Nanobody variants against an ester cyclase from Halobacteria

The target ester cyclase sequence: MTDTTTRSDGAELAQRLIEEVWSKGQLEVIDEIVSEDYVDYFAGEPNVRGREGLKEYVTETRESFPDFGKDIEGLVVNGDSVALRFTATGTHEGEYGGIEPTGKEISFAGSIFFHIDDGEITATYESADMLGLMEQLDAV

The starting nanobody, numbered sequentially like the target: QVQLQESGGGLVQAGGSLRLSCAASGSIFRNNVWTWYRQAPGKQREWVATMILNFMLEYASSVEGRFTLSRDNAKNTVYLQMNSLKPEDTAVYYCNLHKRGTDYWGQGTQVTVSS

Every structure and binding outcome described here was predicted by computation, not measured.

The first step changed F to Q at position 55, in the binder's CDR2, where the ring rested against target M130. The variant ranked far lower, and the model could not place it reliably. A polar amide probably made a poor substitute for a ring against this hydrophobic helix.

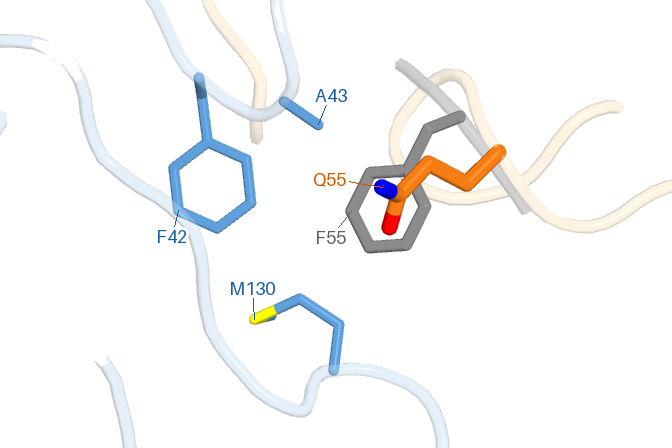
F (gray) to Q (orange) at binder position 55, with target F42, A43 and M130 (blue). Each close-up shows one of several predicted models, with close polar atoms joined by dashes; the text counts only contacts that most of the models share.

Next came M to Y at position 56, where the methionine touched target M134. This was computed to be favorable and became the incumbent. The tyrosine reached target L131 and V140 as well as M134, suggesting that its broad ring covered more of the nonpolar patch. Binder I28 and I52 also gained contacts.

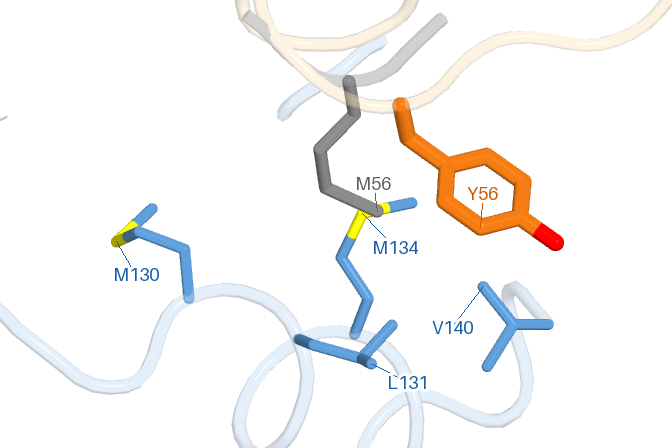
M to Y at position 56, with target M130, L131, M134 and V140.

Step three tried F to W at position 55, whose ring now lay against target M130, L131 and M134. The result was a poorer predicted binder. Tryptophan kept the first two contacts but lost M134, so the larger ring apparently fitted less well.

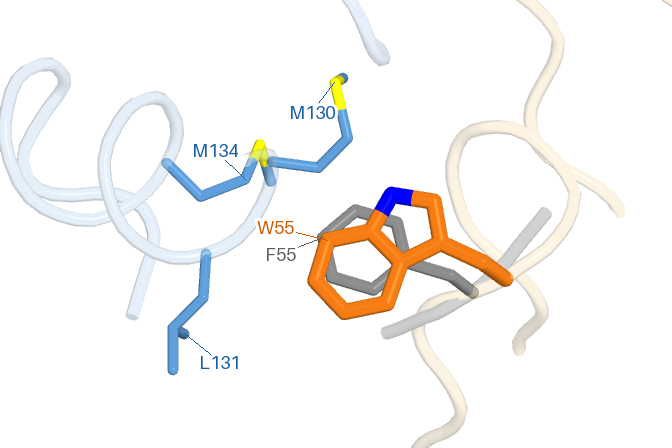
F to W at position 55, beside target M130, L131 and M134.

In CDR1, N to F at position 31 replaced a residue that touched target Y96 and hydrogen-bonded to the backbone of E95 and G97. By the model, this variant was far less likely to bind. No dependable complex emerged, plausibly because a bulky ring could not supply the amide's hydrogen bonds.

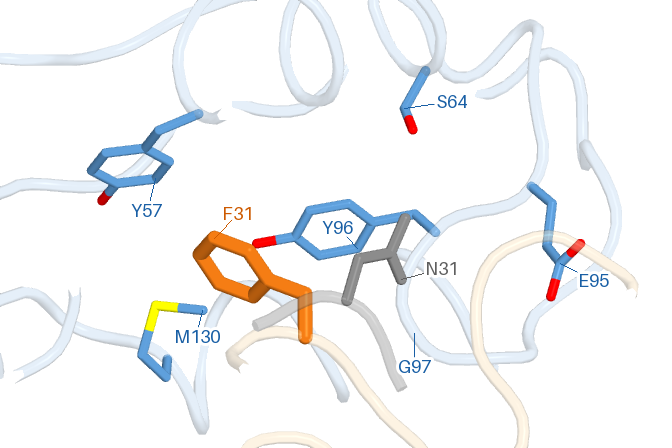
N to F at position 31, with target residues including E95, Y96 and G97.

Step five changed G to S at position 101, in CDR3, where the glycine backbone hydrogen-bonded to target E95. It ranked lower. Serine only grazed E95 and the bond was gone; it may have depended on a backbone shape that glycine adopts most easily.

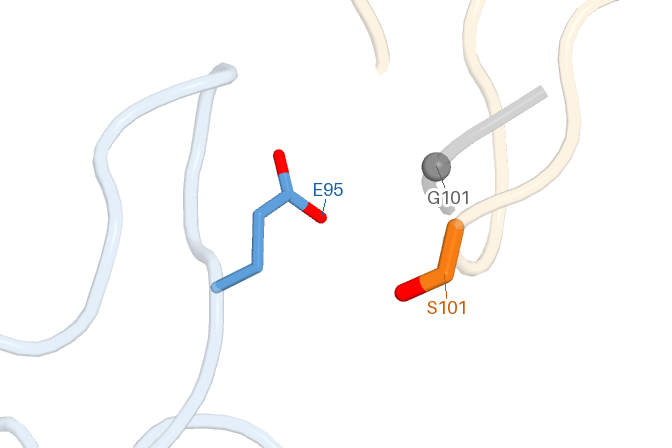
G to S at position 101, beside target E95.

I to V at position 28 shortened a CDR1 side chain that leaned on target P46 and N47. The change was computed to be unfavorable. Valine held no consistent contact, and binder R30 lost its salt bridge to target E56. Shorter reach or a shift of the loop could have been responsible.

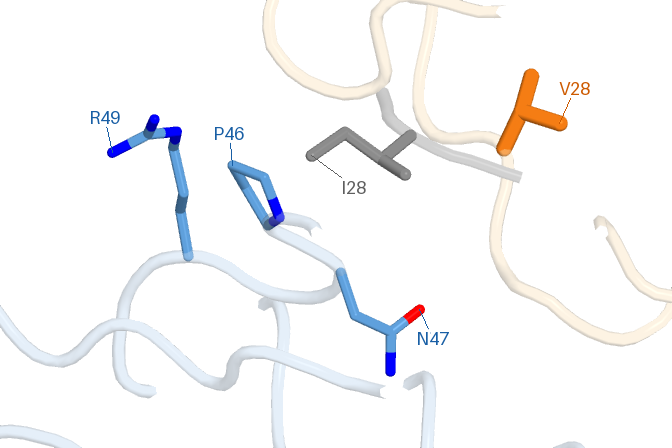
I to V at position 28, with target P46, N47 and R49.

Step seven made the change Y to R at position 56, where the ring covered target L131, M134 and V140. The variant ranked below the incumbent. Arginine traded that packing for a hydrogen bond to the backbone of target A139, probably a poor exchange on a hydrophobic surface.

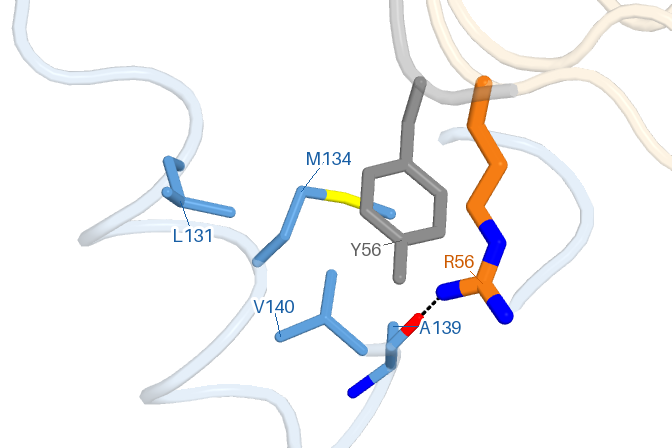
Y to R at position 56, with target L131, M134, A139 and V140.

G to Y at position 101 again replaced the glycine whose backbone bonded to target E95. This gave a poorer predicted binder. Tyrosine lay against E95 without the hydrogen bond. Both a small and a large side chain had now lost that bond, supporting a role for glycine's flexibility.

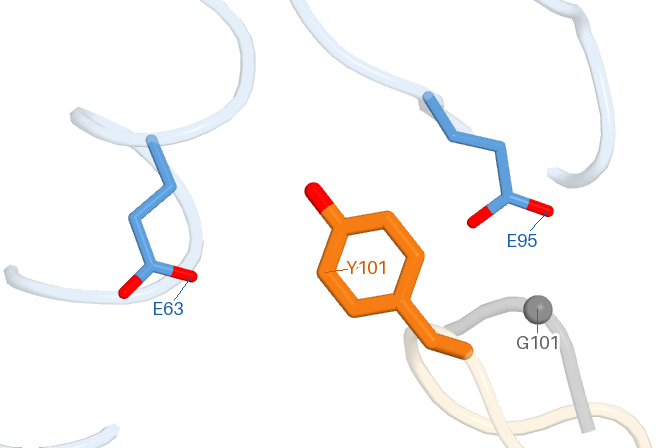
G to Y at position 101, near target E63 and E95.

Step nine changed I to S at position 52, a CDR2 residue in contact with target G97 and M134. The change was computed to be strongly unfavorable, and no binding arrangement could be trusted. Serine was presumably too small and polar to fill the space that isoleucine had occupied.

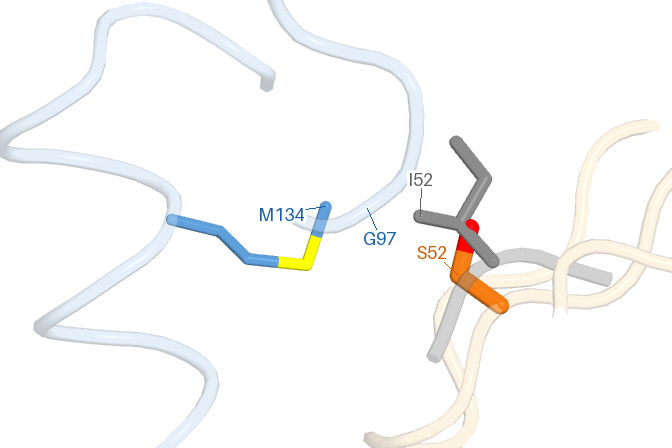
I to S at position 52, overlaid on the incumbent's pose, with target G97 and M134.

R to S at position 100 removed a CDR3 arginine that formed a salt bridge with target E63. The variant ranked about level with the incumbent, which was retained. Serine merely brushed target E95, so the salt bridge seemed to offer little net benefit. Binder I28 also lost its contacts, suggesting that they were not essential.

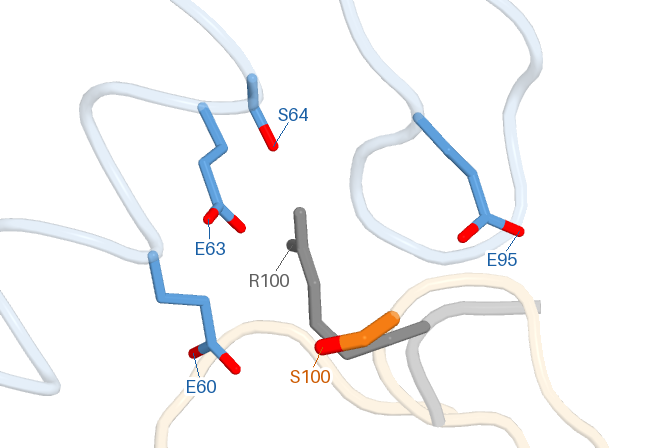
R to S at position 100, with target E60, E63, S64 and E95.

Step eleven tried H to R at position 98, where the CDR3 histidine hydrogen-bonded to target E95. The model rated it far less likely to bind and found no convincing placement. Although its charge complements glutamate, arginine may have been too long for the site.

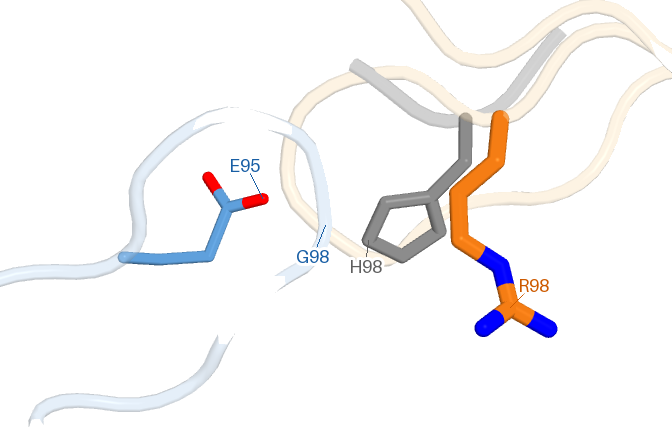
H to R at position 98, beside target E95 and G98.

R to K at position 30 altered a CDR1 residue that touched target N47, V48 and Y57, bonded to the N47 backbone, and formed salt bridges with E56 and E60. It ranked lower. Lysine lay against target F42, Y57 and M130, with hydrogen bonds to N47 and Y57 but no salt bridges. An unpaired charge in largely nonpolar surroundings was a likely cost.

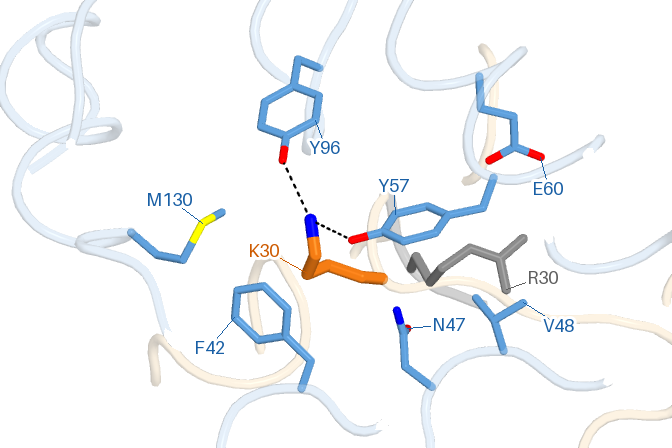
R to K at position 30, with target residues including F42, N47, Y57 and M130.

Step thirteen changed V to Y at position 33, where the CDR1 valine sat against target G97. This was a far poorer predicted binder, with no reliable docking. So close to the target's backbone, there was probably no room for a large ring.

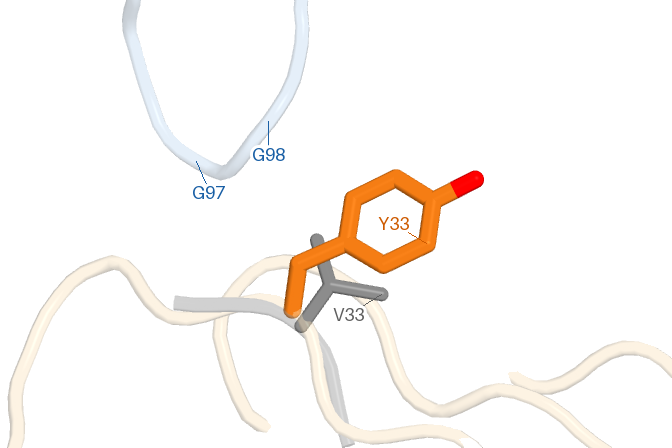
V to Y at position 33, beside target G97 and G98.

R to I at position 30 replaced the arginine that touched target N47, V48 and Y57 and paired with E56 and E60. The variant ranked far higher and became the incumbent. Isoleucine nestled against target F42 and Y57 while its backbone bonded to N47. Binder F29 gained contacts with target V48, G53 and E56, but these had also appeared in lower-ranked variants. The likelier explanation was a compact hydrophobic side chain meeting an aromatic patch.

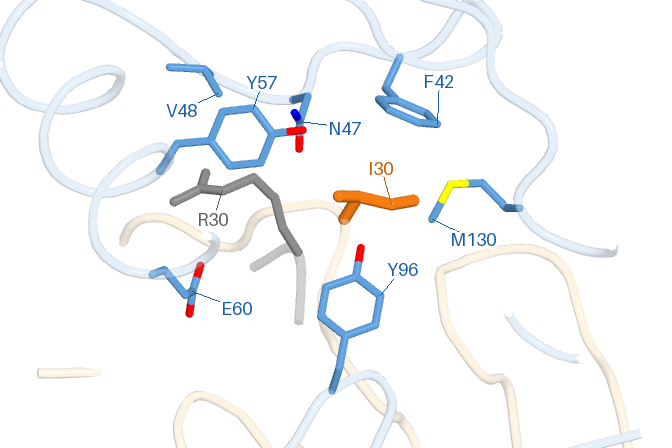
R to I at position 30, with target residues including F42, N47, V48 and Y57.

Step fifteen changed R to A at position 100, where arginine now touched target E60 and formed salt bridges with E56 and E63. By the model, the variant was more likely to bind, and it was carried forward. Alanine still touched target E60, which gained hydrogen bonds from binder N31 and N32. Removing the long side chain may have let CDR1 settle there. Serine had been neutral in an earlier incumbent, so the two replacements were not directly comparable.

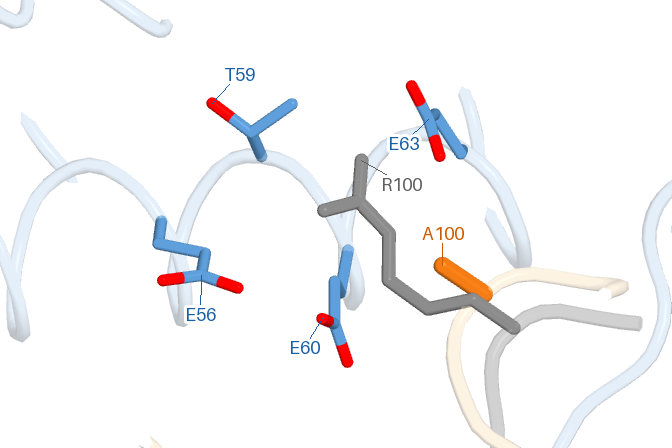
R to A at position 100, with target E56, T59, E60 and E63.

N to K at position 31 replaced an asparagine that now hydrogen-bonded to target E60, touched Y96 and bonded backbone to backbone with G97. The change was computed to be highly unfavorable. Lysine contacted target Y57, Y96 and T61 but made neither original bond. As with phenylalanine, a larger residue apparently could not reproduce the short amide's geometry.

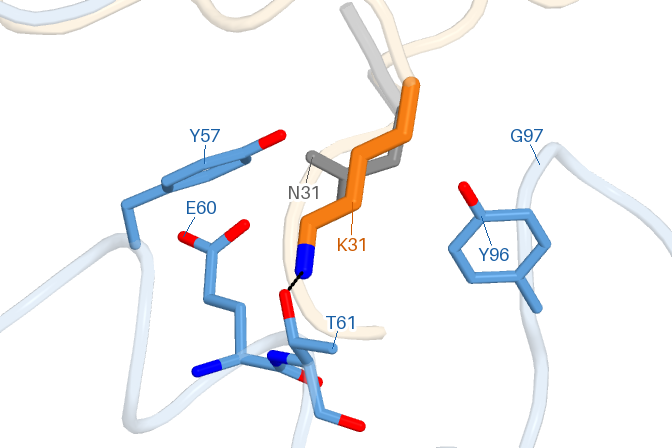
N to K at position 31, with target Y57, E60, T61, Y96 and G97.

Step seventeen tried I to W at position 30, where isoleucine touched target F42 and N47 and bonded to N47 through its backbone. It ranked far below the incumbent. Tryptophan spread across target N47, Y57, Y96 and M130, but lost F42 and the backbone bond, while binder N31 and N32 lost their bonds to target E60. Its bulk probably displaced the loop.

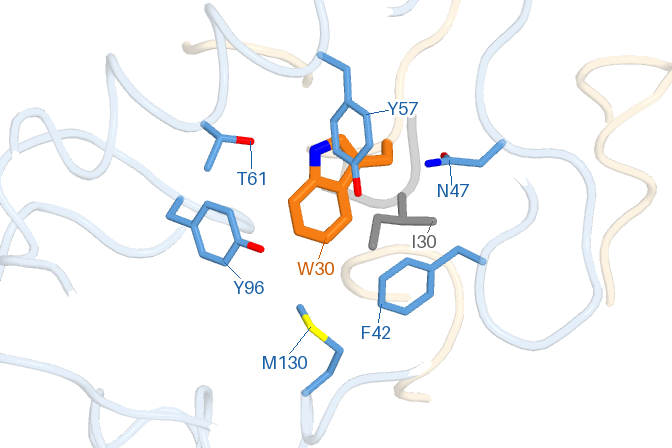
I to W at position 30, with target residues including F42, N47, Y57, Y96 and M130.

The best design overall combined R to I at position 30, M to Y at position 56 and R to A at position 100. It ranked far higher than the start, with a confidently predicted interface.

Its sequence was: QVQLQESGGGLVQAGGSLRLSCAASGSIFINNVWTWYRQAPGKQREWVATMILNFYLEYASSVEGRFTLSRDNAKNTVYLQMNSLKPEDTAVYYCNLHKAGTDYWGQGTQVTVSS

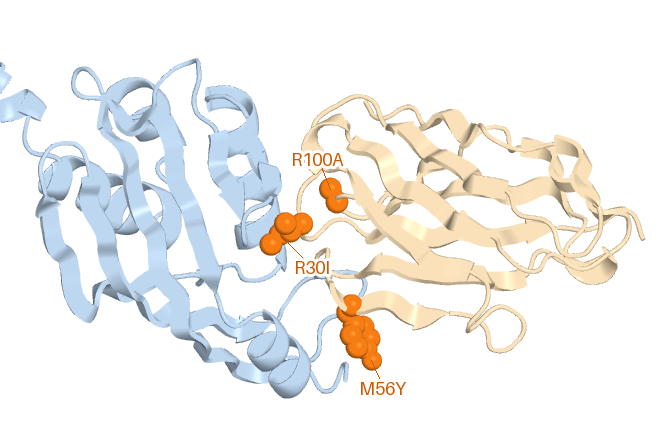
The final complex, with the target pale blue, the binder pale orange and the changed side chains as orange spheres.

Overall, the predictions favored well-sized hydrophobic side chains on two target patches. The surface around target M130, L131, M134 and V140 suited isoleucine at binder position 52, phenylalanine at 55 and tyrosine at 56. The patch around target F42 and Y57 suited isoleucine at binder position 30 over either positive residue or tryptophan. The favored polar contacts were short ones: binder N31 with target E60 and G97, and binder H98 with target E95. Small residues fared best at binder positions 33, 100 and 101, as valine, alanine and glycine respectively.

The predictions argued against polar replacements on the hydrophobic helix, extra bulk at binder positions 30, 31, 33 and 55, and replacing binder G101. Nearby target glutamates were not reason enough to add positive charge: lysine at binder position 31 and arginine at 98 were both computed to be strongly unfavorable, while two of the three retained changes removed a salt-bridging arginine.